The target is a thioredoxin domain-containing protein from Bacilli. Its site is made largely of loops, with parts of helices and a strand, and mixes phenylalanines with positively charged side chains.

Target sequence: MRPTIELTSLQEAEAAIERDTILLLYLSKENCSVCHSLLPKVQEVMAAFPRIHFYHADVEQIKEMAGRFSIFTVPVLLLFVEGKEMLREARFVRINDLEEKLDKISTMYLAE

Starting minibinder, 69 residues: NAYDGMNREEKIAYGKSVLAAFDAILDVLIAKYGQDEGDYEAADKLSKVNEEILKIREVVFEEIQYLEQ

Modelled complex:
């Protein structure tokens, strides 16, 4: 299981997007049963992609996140590649499809 | 209609109840049908339902934000 890095401000999120070649941002809130059931599945997938940075933010603690990233519900997964949003999944996420997409993007941008 | 006769506060509360209803429906569907991705037909249908519900949910959410400004 791969842990998330907790973001505590919008500024930290923006810095990560600018700094990291590829990152996955998991957006949730505490009172969210779907968020709690999805997270461990994403953490299992992310164990195969150690070079993709993996962040979490609570959209009720960082209220600016919803406006900045156009978040209308949770959970949401956002993938940024070289500062650009390349993937957006909300509420129901098919784990096998997520893994396939991450594999393609990792091969494209991180392969040597 | 009954919605047009509501004041601002009543419209906000009504919209929030609509959001809660959509969330409850998706929570149940995901819990019951969204855990086994080996059933591709069920997962495909759930993906389509999820997408359409989120589109309508977004419209309601944006109206609430407008009323709250």
């Amino acid at each position: 299981m791969r842990p998330t890095i907790e973001l505590t401000s919008l500024q930290e999120a923006e810095a990560a997007i600018e700094r990291d070649t590829i990152l996955l941002l998991y957006l949730s809130k505490e009172n969210c049963s779907v968020c709690h059931s999805l997270l461990p599945k994403v953490q299992e997938v992310m164990a195969a992609f150690p070079r993709i940075h993996f962040y979490h933010a609570d959209v009720e603690q960082i209220k600016e996140m919803a406006g900045r990233f156009s978040i209308f519900t949770v959970p949401v997964l956002l993938l940024f590649v070289e500062g650009k949003e390349m993937l957006r999944e909300a509420r129901f996420v098919r784990i096998n499809d997520l893994e396939e997409k991450l594999d393609k993007i990792s091969t494209m941008y991180l392969a040597e | 209609n009954a919605y047009d006769g509501m004041n601002r506060e009543e419209k906000i509360a009504y919209g929030k109840s609509v959001l809660a209803a959509f969330d409850a429906i998706l929570d149940v569907l995901i819990a019951k049908y969204g855990q086994d991705e080996g059933d591709y037909e069920a997962a495909d249908k759930l993906s389509k339902v999820n997408e359409e519900i989120l589109k309508i949910r977004e419209v309601v959410f944006e109206e609430i934000q407008y009323l709250e400004q």

Two binder helices and the loop between them face target residues including Phe72, Arg91, Phe92 and Arg94. Each mutant makes swaps in the best binder so far, the incumbent. All structures and changes in binding here come from computation, not measurement.

## Positions 34 and 35

Could swapping glycine 34 to valine and glutamine 35 to aspartate cost the binder some grip? Yes, the predicted grip loosens greatly. In the incumbent's loop, Gly34 grazes target Lys41 and Phe92, and Gln35 hydrogen bonds to that lysine. The mutant cannot be placed reliably. Perhaps the loop needs glycine's small size or backbone freedom.

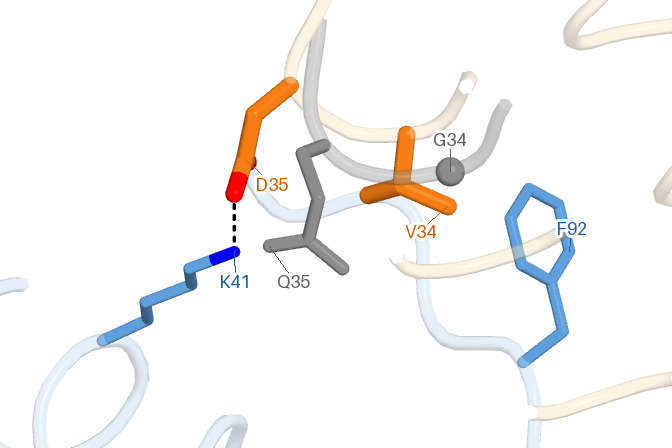
Glycine 34 to valine and glutamine 35 to aspartate, with old side chains gray, new ones orange, and target Lys41 and Phe92 blue. In every panel, a dashed line is a polar contact in that particular model; only those that persist from model to model count as bonds in the text.

## Positions 35 and 58

Is glutamine 35 to leucine, with glutamate 58 to glutamine, an upgrade? No, a predicted downgrade. Leucine cannot keep the hydrogen bond to target Lys41 and only brushes it, while binder residue 58 rests against target Phe72 either way. The lost bond is the visible difference, but neither swap is tested alone.

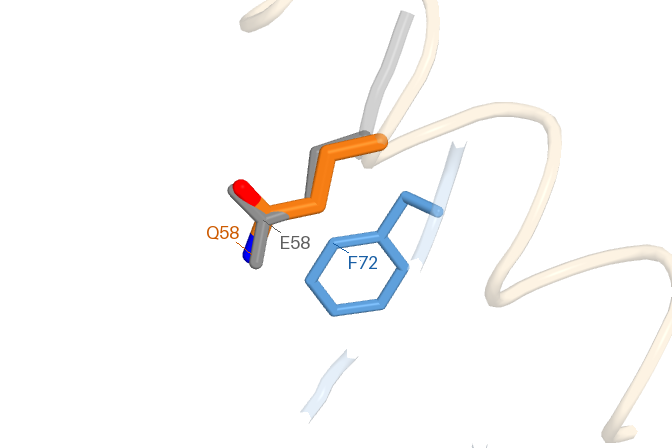
Glutamate 58 to glutamine, beside target Phe72.

## Positions 47 and 50

What should we expect from serine 47 to leucine and asparagine 50 to glutamine? Binding is likely much impaired relative to the incumbent. Both original residues lie against target Phe92 from the second helix, and the asparagine hydrogen bonds to the backbone of target Ala90. No dependable complex emerges, so a disturbed fit here is only an inference.

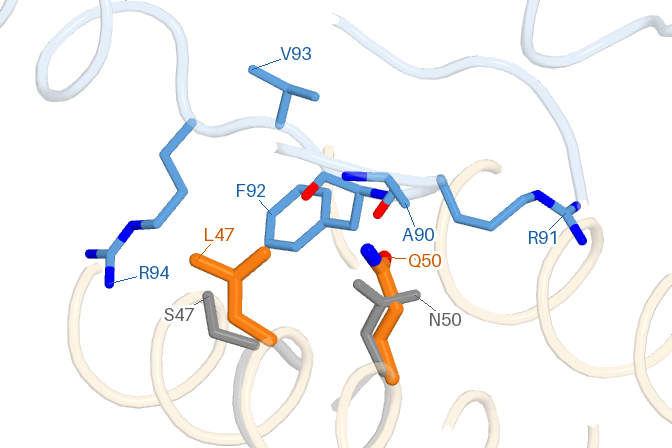
Serine 47 to leucine and asparagine 50 to glutamine, overlaid on the incumbent's pose near target Ala90 and Phe92.

## Positions 27 and 37

How would you characterise the impact of aspartate 27 to arginine and glutamate 37 to arginine? The modelled bound state is strongly destabilised. Binder Asp27 touches target Val34 and forms a salt bridge with Arg91, while binder Glu37 lies against target Arg94 and bonds to the backbone just beyond it. The mutant has no convincing placement, plausibly because its new positive charges repel those arginines.

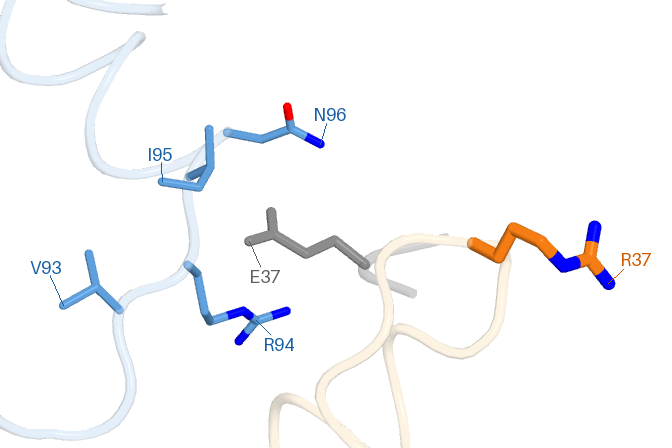
Glutamate 37 to arginine, overlaid on the incumbent's pose near target Arg94, Ile95 and Asn96.

## Positions 50 and 61

Could asparagine 50 to isoleucine and phenylalanine 61 to alanine weaken the binder's hold? Yes, the predicted hold is far weaker, and its geometry uncertain. Isoleucine's side chain cannot reproduce the hydrogen bond to target Ala90, and alanine lacks the ring that meets target Phe72. Either loss could be responsible.

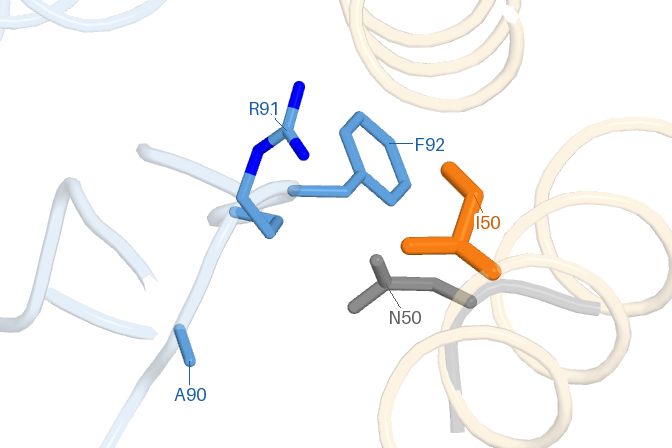
Asparagine 50 to isoleucine, overlaid on the incumbent's pose near target Ala90, Arg91 and Phe92.

## Positions 35 and 62

Is glutamine 35 to aspartate, with glutamate 62 to valine, an upgrade? No, more of a sidegrade in the prediction, so the incumbent stays. The bond to target Lys41 goes, and binder residue 62, previously without steady contact, grazes target Phe72. Binder Glu37 loses contacts, while its neighbour Asp36 gains a possibly compensating salt bridge to target Arg94. Since Asp35 is tolerated here, suspicion in the first mutant falls on the binder's Val34.

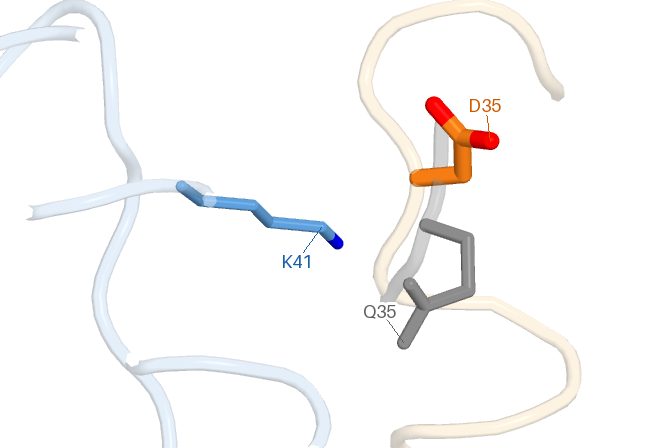
Glutamine 35 to aspartate, shown with target Lys41.

## Positions 37 and 46

What is the expected outcome of glutamate 37 to lysine and leucine 46 to phenylalanine? Binding is likely far poorer, and no trustworthy arrangement is found. Lysine brings positive charge where glutamate adjoins target Arg94, and phenylalanine adds bulk where leucine meets target Phe92. Repulsion and crowding are both reasonable guesses.

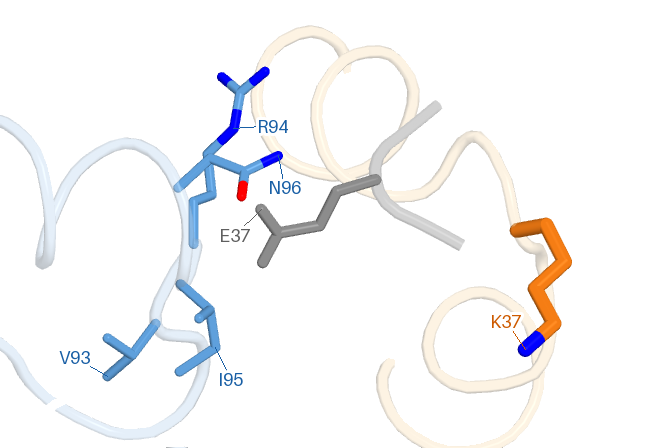
Glutamate 37 to lysine, overlaid on the incumbent's pose near target Arg94, Ile95 and Asn96.

## Positions 43 and 57

What do alanine 43 to glutamate and arginine 57 to lysine do to the bound state? It is predicted to be destabilised. Where alanine hardly reaches the target, glutamate forms a salt bridge with its Arg94. Lysine keeps arginine's bond to the backbone of target Phe72, adds packing there and bonds to Thr73. However, binder Ile30 parts from target Val34 and Arg91, and binder Gln35 from target Lys41. Distant losses may outweigh local gains.

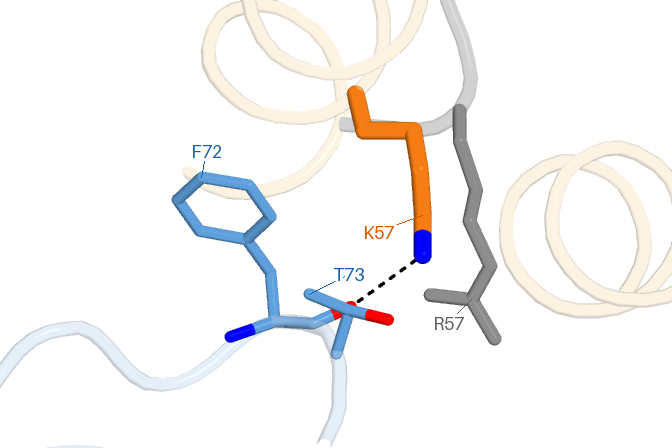
Arginine 57 to lysine, beside target Phe72 and Thr73.

## Positions 47 and 58

Could serine 47 to leucine and glutamate 58 to arginine cost some grip? Yes, the computed grip loosens sharply. The original residues touch target Phe92 and Phe72 respectively, but the mutant's position is too uncertain to read contacts. Binder Leu47 now appears in two large setbacks, which makes it a suspect.

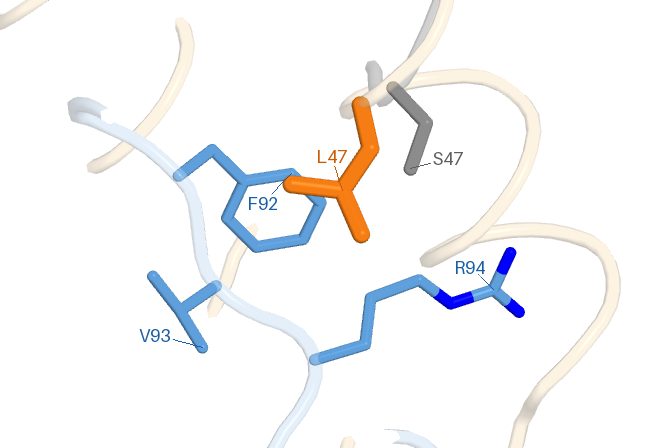
Serine 47 to leucine, overlaid on the incumbent's pose near target Phe92, Val93 and Arg94.

## Positions 3 and 35

Is tyrosine 3 to phenylalanine, with glutamine 35 to glutamate, an upgrade? No, it is computed to be a downgrade. Binder residue 3 has no lasting target contact in either form, while residue 35 trades its hydrogen bond with target Lys41 for a salt bridge. That looks attractive, so the contacts do not explain the result.

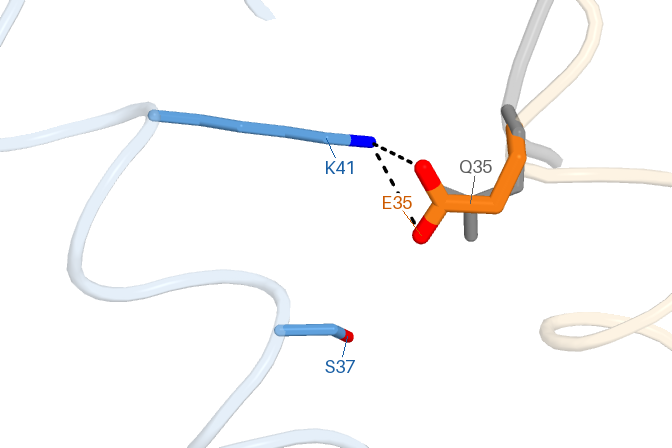
Glutamine 35 to glutamate, near target Ser37 and Lys41.

## Positions 27 and 37 revisited

How should binding respond to aspartate 27 to tryptophan and glutamate 37 to serine? It is predicted to be severely impaired, with no settled placement. The acids beside target Arg91 and Arg94 disappear again, this time without added positive charge. Losing the Arg91 salt bridge could account for both mutants, although tryptophan's bulk may also matter.

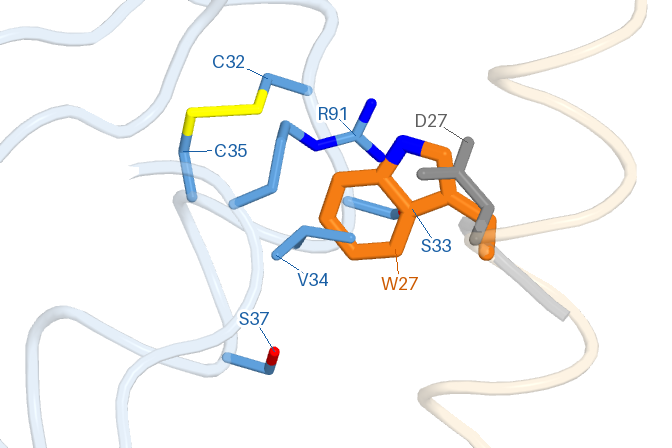
Aspartate 27 to tryptophan, overlaid on the incumbent's pose near target Val34 and Arg91.

## Positions 47 and 50 revisited

How would you characterise serine 47 to glutamate with asparagine 50 to glutamine? The computed bound state is destabilised. Both residues stay against target Phe92. Glutamate adds a salt bridge to target Arg94, and glutamine bonds to the target backbone at Phe92 as well as Ala90. Yet binder Leu54 loses its packing against target Ala90 and Arg91, suggesting that the extra polar bonds come at the expense of fit.

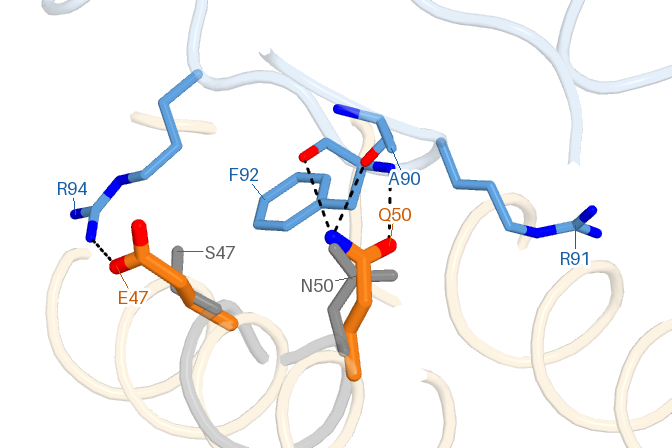
Serine 47 to glutamate and asparagine 50 to glutamine, near target Ala90, Phe92 and Arg94.

## Positions 40 and 58

Could tyrosine 40 to lysine and glutamate 58 to arginine cost the binder some grip? No, the predicted grip tightens, and this mutant becomes the incumbent. Tyrosine only skims target Arg94, and lysine puts a like charge near it, while binder residue 58 stays against target Phe72. Neither observation explains the gain. It may be indirect, since binder Ser47 now hydrogen bonds to target Arg94 and binder Leu54 reaches target Thr73.

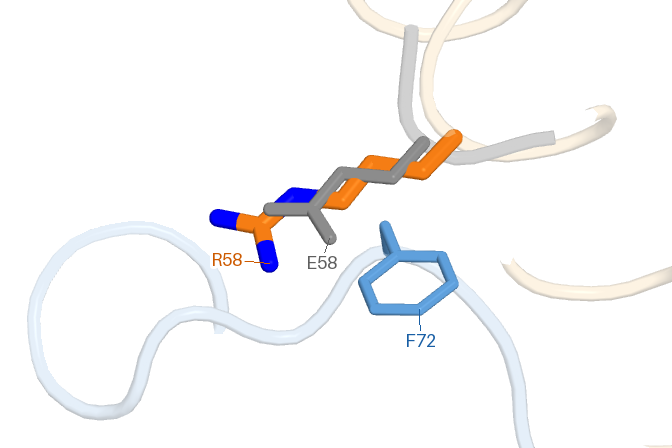
Glutamate 58 to arginine, beside target Phe72.

## Positions 43 and 47

Is alanine 43 to leucine, with serine 47 to tryptophan, an upgrade? Yes, a predicted upgrade, and both swaps enter the incumbent. Leucine settles against target Phe92 and Arg94, which alanine scarcely reaches. Tryptophan lies against the same pair, giving up serine's hydrogen bond. Better burial of this patch may outweigh the losses, which include binder Asp23's salt bridge to target Arg91.

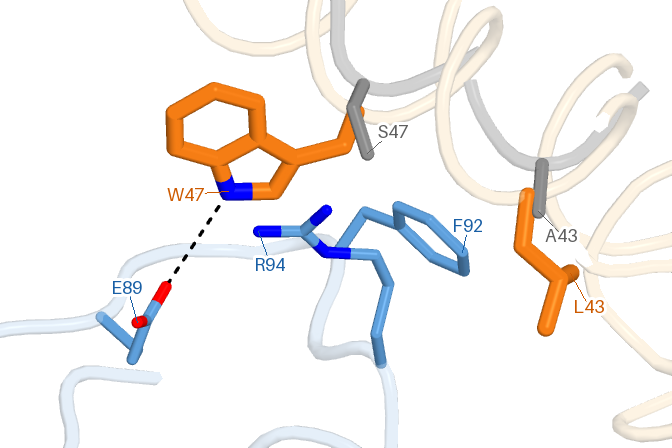
Alanine 43 to leucine and serine 47 to tryptophan, near target Glu89, Phe92 and Arg94.

## Positions 26 and 50

What do you expect from leucine 26 to aspartate and asparagine 50 to isoleucine? Binding is likely much worse than the incumbent's, with no reliable bound structure. An acid might pair with target Arg91, but it replaces a leucine that packs against that residue. Isoleucine again removes the amide that bonds to target Ala90. Either could do the damage.

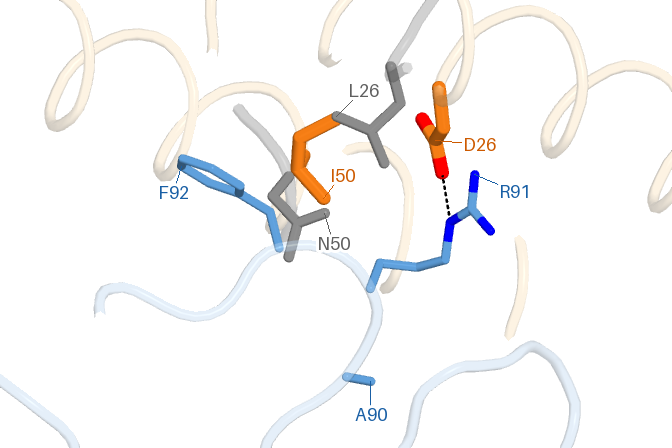
Leucine 26 to aspartate and asparagine 50 to isoleucine, overlaid on the incumbent's pose near target Ala90, Arg91 and Phe92.

## Positions 47 and 57

How do tryptophan 47 to serine and arginine 57 to methionine affect the bound state? It is stabilised in the prediction, giving a new incumbent. Serine keeps contact with target Phe92 but not Arg94. Methionine replaces arginine's backbone hydrogen bond with packing against target Phe72 and Thr73, a plausible role for a flexible, nonpolar chain. Binder Asp23 also bonds to target Thr73 and regains its bridge to Arg91, while the binder's loop loses hydrogen bonds. Neither swap can claim sole credit.

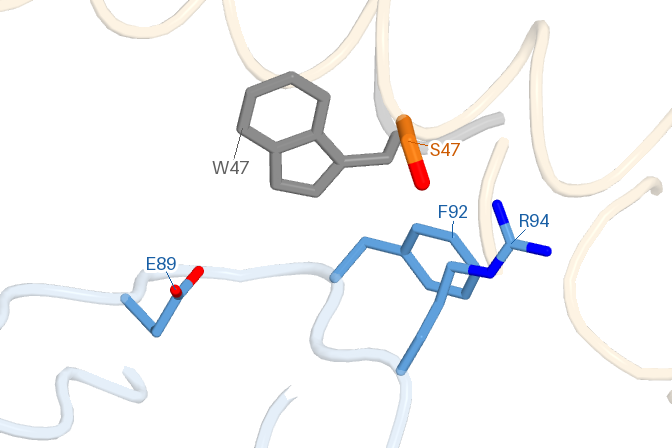
Tryptophan 47 to serine, near target Glu89, Phe92 and Arg94.

## Positions 4 and 68

Could aspartate 4 to asparagine and glutamate 68 to glutamine loosen the grip? No, the modelled grip stays about as before, and the incumbent is kept. Both positions lie near the binder's ends, without steady target contact before or after, which probably explains why their charges matter little.

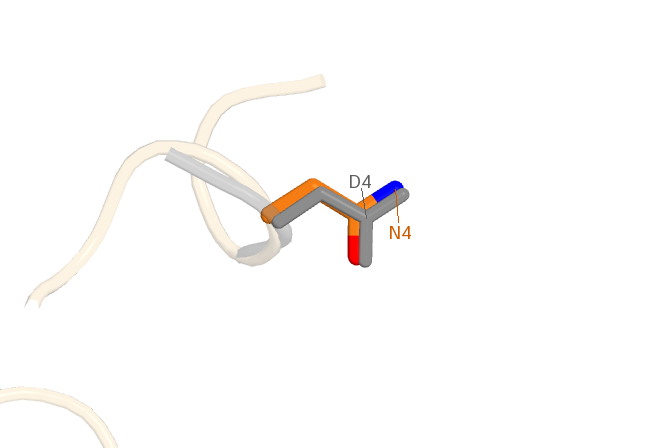
Aspartate 4 to asparagine, with no target residue near enough to draw.

## What does this target want?

The best design carries tyrosine 40 to lysine, alanine 43 to leucine, arginine 57 to methionine and glutamate 58 to arginine, with serine restored at 47. It is predicted to bind far better than the start.

Final sequence: NAYDGMNREEKIAYGKSVLAAFDAILDVLIAKYGQDEGDKEALDKLSKVNEEILKIMRVVFEEIQYLEQ

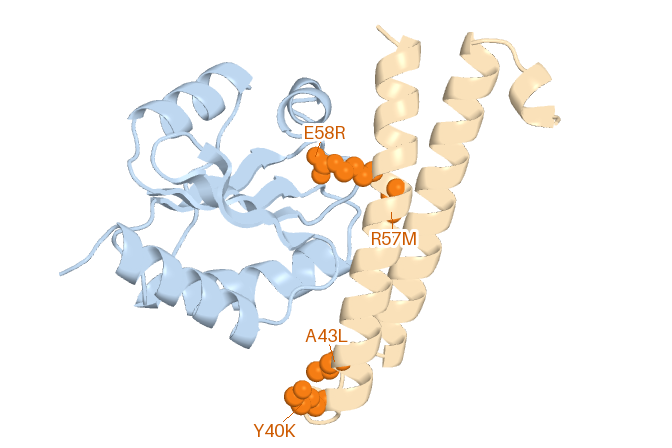
The final complex, with the target pale blue, the binder pale orange and side chains that differ from the start as orange spheres.

The predictions favor largely nonpolar cover for both target phenylalanines. Binder Ile30, Leu43 and Leu46 gather around Phe92, while binder Met57, Arg58 and Phe61 meet Phe72. Between these patches, binder Asn50 offers a short amide to the backbone of target Ala90, with binder Leu54 packed alongside.

They also favor well-placed acids. Binder Asp23 and Asp27 pair with target Arg91, which binder Leu26 also covers, and binder Asp44 pairs with target Arg94. At binder position 47, serine suffices and tryptophan is accepted alongside Leu43, so size alone cannot explain why the mutants with leucine there fare badly.

Because the swaps come in pairs, the warnings are provisional. The predictions argue against replacing binder Asn50, removing the acids at 27 and 37 together, or placing valine at 34 or a positive charge at 37. They also discourage adding a salt bridge at the cost of existing packing.